A nanobody against a halobacterial output domain

The target was a halobacterial output domain-containing protein from Halobacteriales, and the sequence used may represent a single domain of it.

Target sequence: MSEVIRKHDFRSDSLLSPAEAVCTTIAEALADAEGVSPLDIDPLYESVDVDALGRFLDTVDPDDDVSVAFTHGEWAVTVHADGRVVVDGT

Starting nanobody (VHH): DVQLVESGGGLVQAGGSLGLSCAASGTDFSSAFLGWYRQAPGKQREMVATSPTVTLLFYADSAKGRFTISRDNAKNTVYLQMNSLKPEDTAVYYCNYLSFDGDVLTENYWGQGTQVTVSS

A model of the two together, with the target as the first chain:
């Protein structure tokens, strides 16, 4: 199964809310995995509470080895405290 | 004033299980981020698991597959079920409560801690 990794420093992005930053990164990772535009990715709020996710990632220590996993369509998505987003086939 | 009381710690053999609970008073858990942290002697406090919502659950790599966080908002209580315990899990475990106004962190409370000791 293909694995796609994207990384974003959620704390350094000055122009996006936490939710917007995390959603953009996840959508880009999913789009890479599917070979489509990020605009073609189904809305992430159908699979995960994006506000809570963004808020937590904005407050967490990036050196903590913590992550969350959820499913979006056919993909397993893992989001790490250091900003890595990993997409794998289910 | 929010007060958090942990319980369920103790001495257990490697491979065993313990269930921790943390009850809150003076607040409503329903919109709070609830979490469990631990601190072993000579180490920094580290996150074990966090429950920003009932269904959005974060785990440290060291906890995945062995520990389960859950919460009961009606009882203002958060739980940590710890299975397959190892000596390196020995630490004081702390309950943590975070609340927000919009995206701004406004409250950060800690419990007094409960000792977990895992013998080999």
């Amino acid at each position: 199964m293909s694995e796609v990794i994207r990384k974003h420093d959620f704390r350094s992005d000055s122009l996006l809310s936490p939710a917007e930053a995390v959603c953009t990164t996840i959508a880009e990772a999913l789009a890479d995995a599917e070979g489509v535009s990020p605009l073609d990715i189904d809305p992430l709020y159908e699979s995960v509470d994006v506000d809570a996710l963004g808020r937590f990632l904005d407050t967490v220590d990036p050196d903590d080895d913590v992550s969350v996993a959820f499913t979006h369509g056919e993909w397993a998505v893992t989001v790490h405290a250091d900003g890595r987003v990993v997409v794998d086939g289910t | 004033d929010v007060q958090l009381v942990e319980s369920g710690g103790g001495l257990v053999q490697a491979g065993g299980s313990l269930g921790l609970s943390c009850a809150a008073s003076g607040t409503d858990f329903s919109s709070a981020f609830l979490g469990w942290y631990r601190q072993a002697p000579g180490k920094q406090r580290e996150m074990v698991a966090t429950s920003p919502t009932v269904t959005l659950l974060f785990y440290a790599d060291s906890a995945k597959g062995r520990f389960t966080i859950s919460r009961d908002n009606a009882k203002n209580t958060v739980y940590l079920q710890m299975n397959s315990l190892k000596p390196e899990d020995t630490a004081v475990y702390y309950c943590n409560y975070l609340s927000f106004d919009g995206d701004v962190l406004t409250e950060n409370y800690w419990g007094q801690g409960t000792q977990v000791t895992v013998s080999s």

The site combined a helical face, bearing the target's Ala52, Leu53, Arg55, Phe56, Leu57 and Thr59, with a strand running through Val66, Ser67 and Val68. An adjoining loop carried Asp64 and Asp65. The nanobody began with CDR2 against both helix and strand, flanked by residues from CDR1, CDR3 and the framework. Numbering is sequential along each chain and follows no antibody scheme.

All structures, and all verdicts on whether a change strengthened, weakened or maintained binding, came from computation rather than measurement. Each trial altered the incumbent, the best nanobody up to that point, and was compared with it.

1. The pair p.Pro52Val + p.Phe100Tyr was predicted to improve binding. In CDR2, Pro52 had touched only the target's Phe56, whereas valine also reached the target's Ala52. In CDR3, Tyr100 kept the ring's contacts with the target's Arg55 and Thr59 and added a hydrogen bond to Thr59. Nearby, the nanobody's Leu56 met the target's Val68, and its Phe58 met the target's Leu57. Fuller nonpolar contact and the new hydroxyl could each have helped, but their shares could not be separated. Both changes were carried forward.

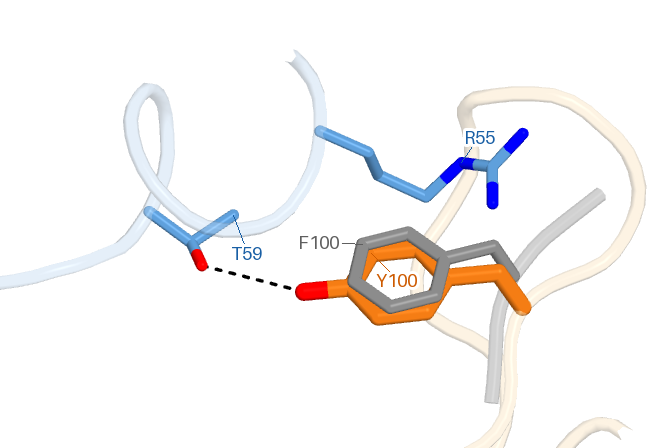
The p.Phe100Tyr change, with the old side chain in gray, the new one in orange and the target's Arg55 and Thr59 in blue. These views use one predicted model apiece and draw its polar contacts as dashes; the text counts only contacts that most of the models share.

2. With p.Asp103Gly, the design scored about level with the incumbent. Asp103 in CDR3 had formed a salt bridge with the target's Arg55, while glycine made no lasting contact. Hydrogen bonds from the nanobody's Tyr100 to the target's Thr59, and from its Gly102 backbone to Arg55, also disappeared. These polar links apparently contributed little on balance, as is common where water competes for the same groups. Asp103 was retained.

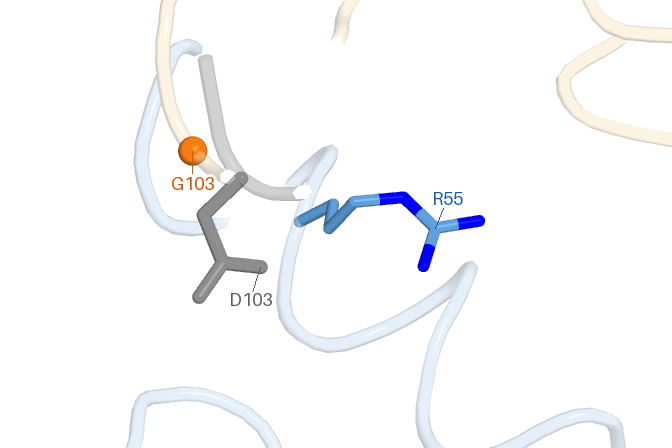
The p.Asp103Gly change beside the target's Arg55.

3. The change p.Leu56His was predicted to impair binding severely. Leu56 in CDR2 had rested against the target's Ala52, Leu53 and Val68, and with histidine the nanobody could not be placed reliably. A polar, flat imidazole was probably a poor substitute for leucine among these aliphatic side chains. The incumbent stood.

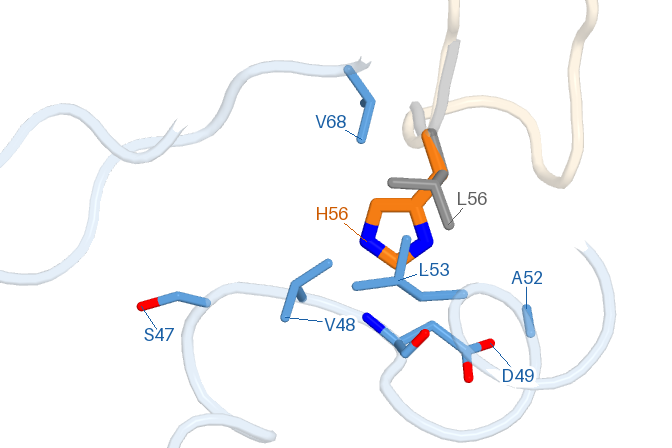
The p.Leu56His variant overlaid on the earlier pose, near the target's Ala52, Leu53 and Val68.

4. The p.Leu98Ser variant scored above the incumbent. Neither residue at this CDR3 position made sustained contact with the target. Elsewhere, the nanobody's Met47 gained contact with the target's Asp64, and its Phe58 with Val66, while its Asp103 came near the like-charged target Asp58. The nanobody's Leu56, Asp61 and Tyr100 lost their packing against the target's Val68, Asp65 and Arg55, respectively. This mixed picture did not explain the gain, which may have arisen indirectly through the shape of the loop. Ser98 was carried forward.

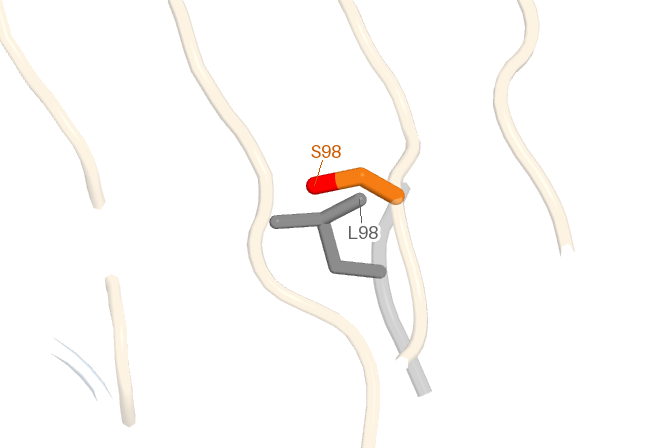
The p.Leu98Ser change, with no target residue close enough to be drawn.

5. For p.Ser31Gly, predicted binding was essentially unchanged. Ser31 in CDR1 had only grazed the target's Arg55, and glycine made no persistent contact. The nanobody's Met47 also lost touch with the target's Asp64. The serine side chain seemed dispensable at this edge of the interface, but removing it offered no advantage, and it stayed.

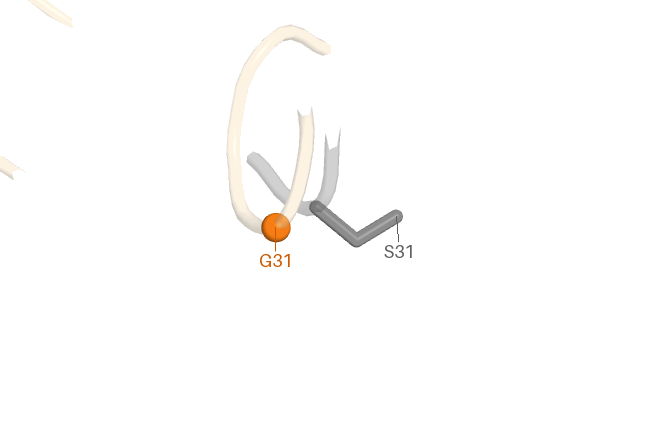
The p.Ser31Gly change, with no target residue within drawing range.

6. The combination p.Phe58Leu + p.Asp103Arg scored far below the incumbent. The nanobody's Phe58 had bridged helix and strand, contacting the target's Leu53, Phe56, Leu57, Val66, Ser67 and Val68. The variant yielded no dependable model of the complex. Arginine removed an acidic group from the vicinity of the target's Asp58, but might have been repelled by Arg55. Because position 103 had tolerated glycine, the smaller, nonaromatic Leu58 was the likelier cause, though this was not isolated. Neither change was kept.

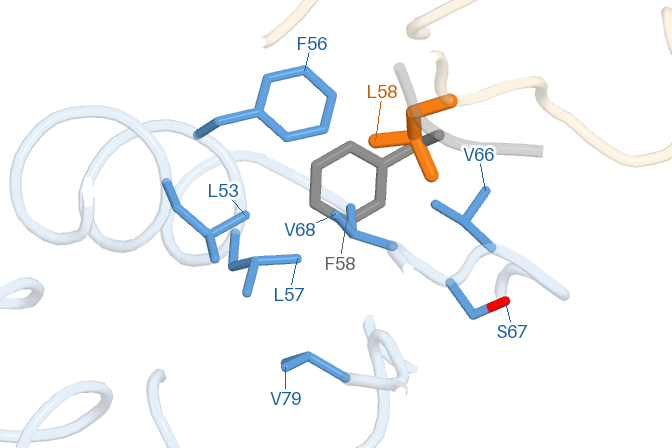
The p.Phe58Leu change among the target's Leu53, Phe56, Leu57, Val66 and Val68.

7. Together, p.Phe33Met + p.Phe58Tyr were predicted to impair binding greatly. Phe33 in CDR1 had lain against the target's Arg55 and Phe56, and the variant's binding mode was uncertain. Methionine gave up a flat ring suited to those partners, while tyrosine brought a hydroxyl into the largely nonpolar surroundings of the nanobody's position 58. Either could have been responsible, and both were dropped.

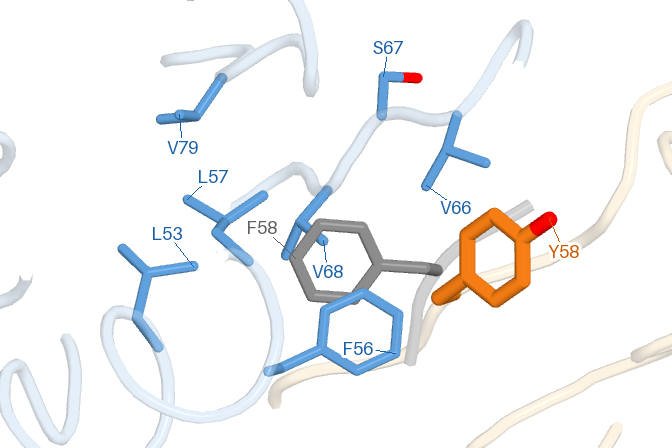
The p.Phe58Tyr change with the target's Leu53, Phe56, Leu57, Val68 and Val79.

8. The variant p.Phe58Lys + p.Tyr59Leu fell well below the incumbent in score. No credible pose emerged. The nanobody's Tyr59 had bonded to the target's Ser67 from backbone to backbone, a link that leucine could in principle also make. Lys58, however, put a charge where a ring had covered hydrophobic residues, and the cost of stripping water from that charge was the more plausible explanation. The incumbent remained.

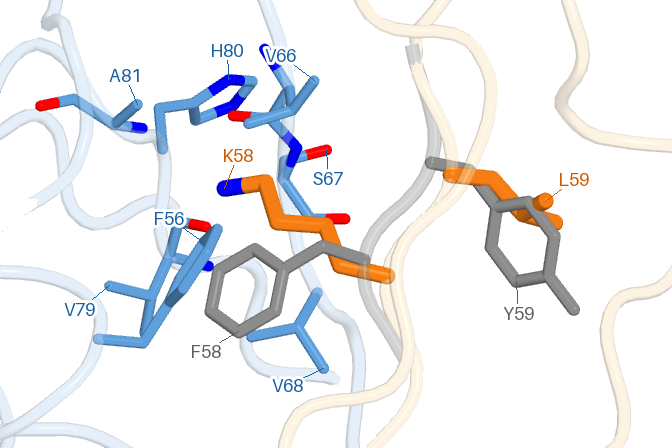
The p.Phe58Lys + p.Tyr59Leu variant superimposed on the earlier pose, beside the target's Phe56, Val66, Ser67, Val68 and Val79.

9. A large predicted impairment of binding followed p.Val52Ile + p.Leu57Glu. Ile52 kept valine's contacts with the target's Ala52 and Phe56. Glu57 in CDR2, like the leucine before it, only brushed the target's Ser67 and Val68, now also skimming Ala69. The nanobody's Leu56 gained contact with the target's Val48 and Val68, and its Asp61 with Asp65, while its Met47 lost Asp64. These contacts did not account for the drop. Crowding by isoleucine or an added negative charge facing an acidic target might have done so. The pair was discarded.

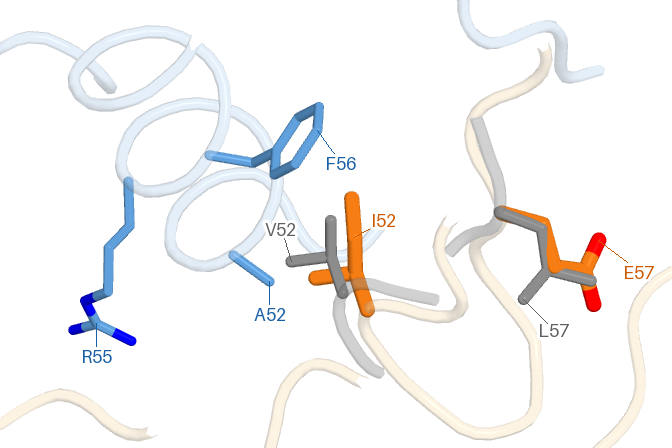
The p.Val52Ile + p.Leu57Glu changes, shown with the target's Ala52, Arg55 and Phe56.

10. The change p.Tyr59His left the score about where it was. Histidine preserved the main-chain hydrogen bond with the target's Ser67, consistent with an interaction that did not require tyrosine. The nanobody's Leu56 regained the target's Val68, while its Lys64 stopped packing against Ser67. The incumbent was not replaced.

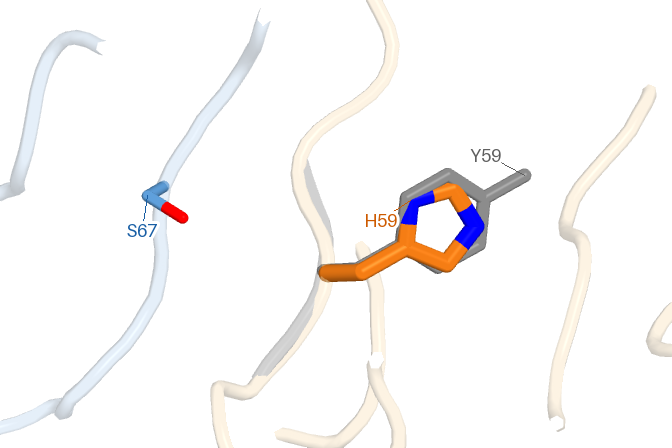
The p.Tyr59His change next to the target's Ser67.

11. With p.Phe33Ile + p.Phe58Leu, binding was predicted to be strongly impaired. The nanobody lost both the ring beside the target's Arg55 and Phe56 and the ring between helix and strand, and its placement became unreliable. Both replacements were hydrophobic, so hydrophobicity alone appeared insufficient at one or both positions. Leu58 had now fared poorly with different partners, which strengthened the suspicion against it. Neither change was adopted.

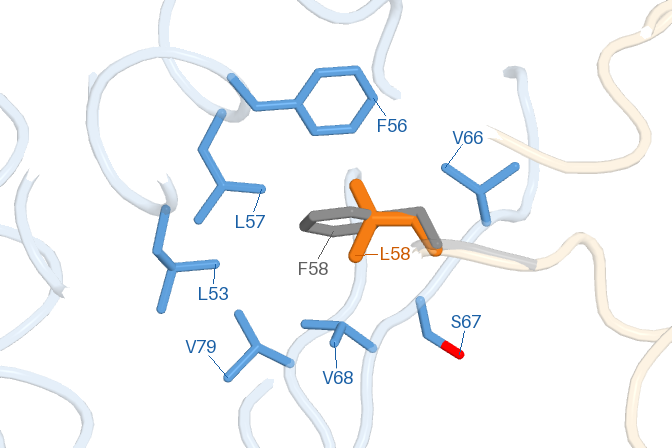
The p.Phe58Leu change overlaid on the earlier pose, with the target's Leu53, Phe56, Leu57, Val66 and Val68.

12. The pair p.Leu56Trp + p.Phe58His scored much lower than the incumbent. No trustworthy arrangement of the complex was found. Tryptophan may have been too bulky for leucine's place against the target's Ala52 and Leu53, and histidine too small and polar to replace the nanobody's Phe58. Their effects could not be told apart, and the incumbent stood.

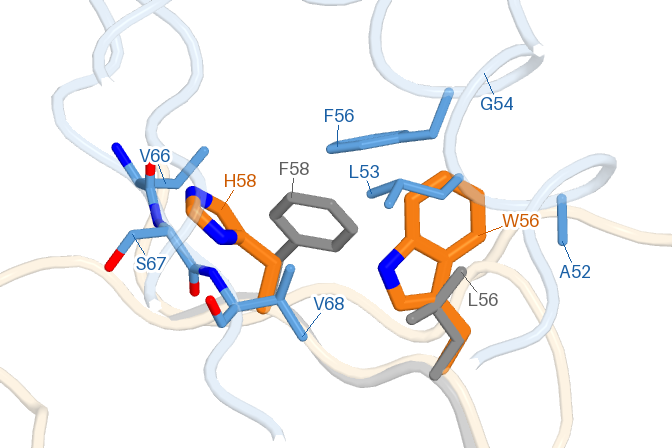
The p.Leu56Trp + p.Phe58His variant laid over the earlier pose, near the target's Ala52, Leu53, Phe56 and Val68.

13. Combining p.Ser31Tyr + p.Val52Phe was predicted to impair binding sharply. Large rings replaced the serine at the fringe of the target's Arg55 and the valine against its Ala52 and Phe56, leaving no well-defined pose. A shortage of room at the nanobody's position 52 would fit both this result and the isoleucine variant, although Tyr31 could also have interfered. Both changes were set aside.

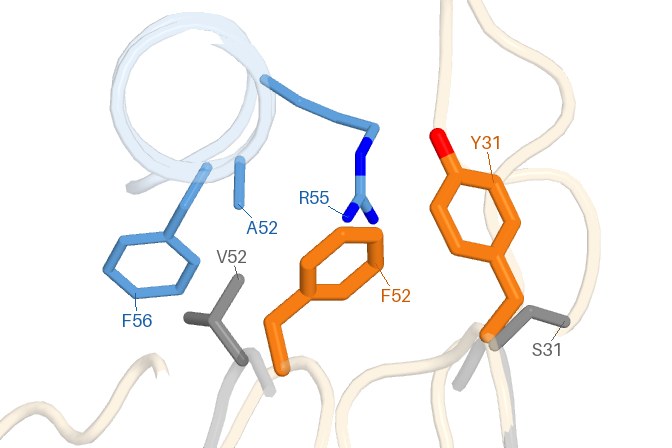
The p.Ser31Tyr + p.Val52Phe variant superimposed on the earlier pose, with the target's Ala52, Arg55 and Phe56.

14. The design carrying p.Val52Pro + p.Phe58Tyr scored far below the incumbent. It, too, could not be positioned with confidence. Proline merely restored the starting residue, which had been compatible with contact to the target's Phe56. Suspicion therefore fell mainly on the nanobody's Tyr58, whose hydroxyl may have lacked space or a bonding partner between helix and strand. The incumbent was unchanged.

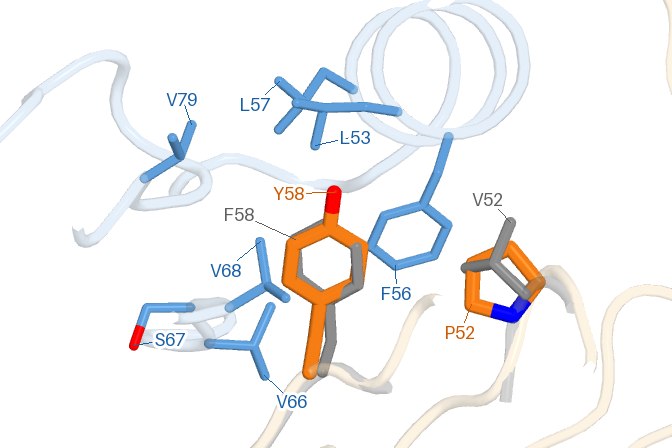
The p.Val52Pro + p.Phe58Tyr variant overlaid on the earlier pose, among the target's Leu53, Phe56, Leu57, Val68 and Val79.

15. For p.Tyr59Thr + p.Ser99Asn, the prediction was improved binding. Thr59 maintained the nanobody's backbone bond to the target's Ser67, and position 99 in CDR3 had no stable target contact before or after. The nanobody's Leu56 recovered contact with the target's Val68, and its Asp103 no longer lay close to the target's Asp58. Threonine's preference for strand conformations or relief of that repulsion might have helped, but neither change could be credited alone. Both were carried forward.

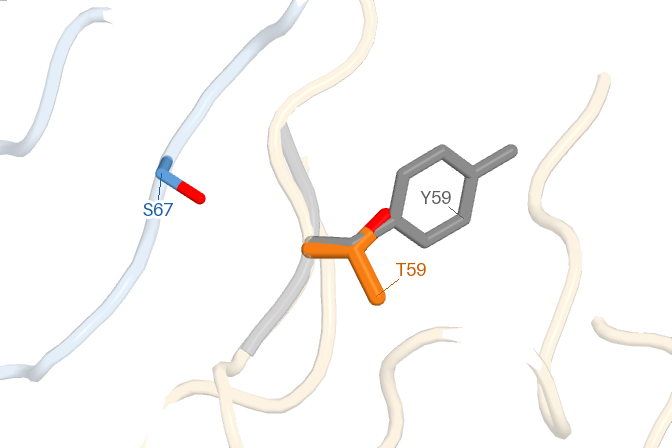
The p.Tyr59Thr change beside the target's Ser67.

16. The changes p.Phe33Asp + p.Tyr100Gln were predicted to impair binding substantially. Asp33 formed a salt bridge with the target's Arg55 but gave up the ring's packing against Arg55 and Phe56. Where Tyr100 had touched only the target's Thr59, glutamine contacted both Arg55 and Thr59, hydrogen-bonding to the backbone of the former and to the latter. The added polar bonds apparently could not make up for the lost aromatic surface. Neither change was kept.

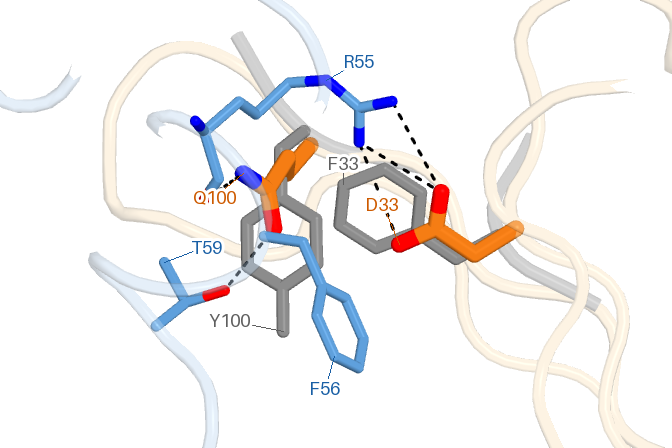
The p.Phe33Asp + p.Tyr100Gln changes with the target's Arg55, Phe56 and Thr59.

The best design overall came from trial 15 and carried p.Pro52Val + p.Tyr59Thr + p.Leu98Ser + p.Ser99Asn + p.Phe100Tyr. It scored far above the starting nanobody, and its interface was modelled with confidence.

Final sequence: DVQLVESGGGLVQAGGSLGLSCAASGTDFSSAFLGWYRQAPGKQREMVATSVTVTLLFTADSAKGRFTISRDNAKNTVYLQMNSLKPEDTAVYYCNYSNYDGDVLTENYWGQGTQVTVSS

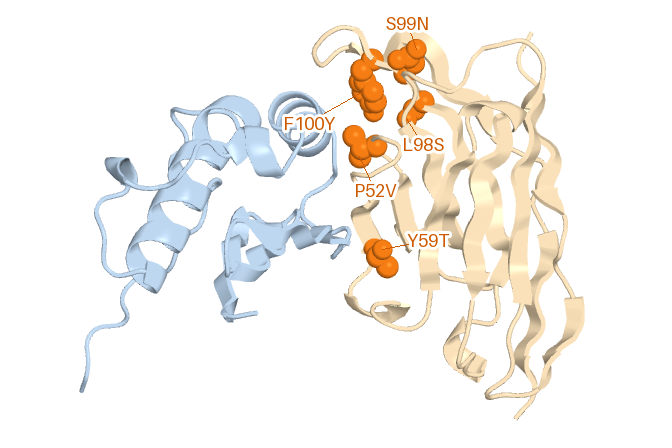
The whole final complex, with the target in pale blue, the nanobody in pale orange and side chains that differ from the start as orange spheres.

The predictions favored a closely fitted nonpolar core. On the nanobody, this meant phenylalanine at 58 between helix and strand, leucine at 56 against the target's Ala52, Leu53 and Val68, and a compact valine at 52. The nanobody's Phe33, Met47 and Thr50 completed the cover over the target's Phe56. Every variant that replaced Phe33 or Phe58 scored far lower, although neither was changed alone.

Along the target's strand and loop, the favored design kept backbone hydrogen bonds from its position 59 to Ser67 and from its Asp61 to Asp65, with its Lys64 also bonding to Ser67. Position 59 accepted tyrosine, histidine or threonine. In CDR3, the predictions favored serine over leucine at 98, while Asn99 and Tyr100, the latter against the target's Thr59, each arrived as part of a beneficial pair. Side chains at nanobody positions 31 and 103 appeared dispensable. The results argued against polarity, charge or extra bulk in the core, and against trading aromatic contact for salt bridges and hydrogen bonds around the target's Arg55.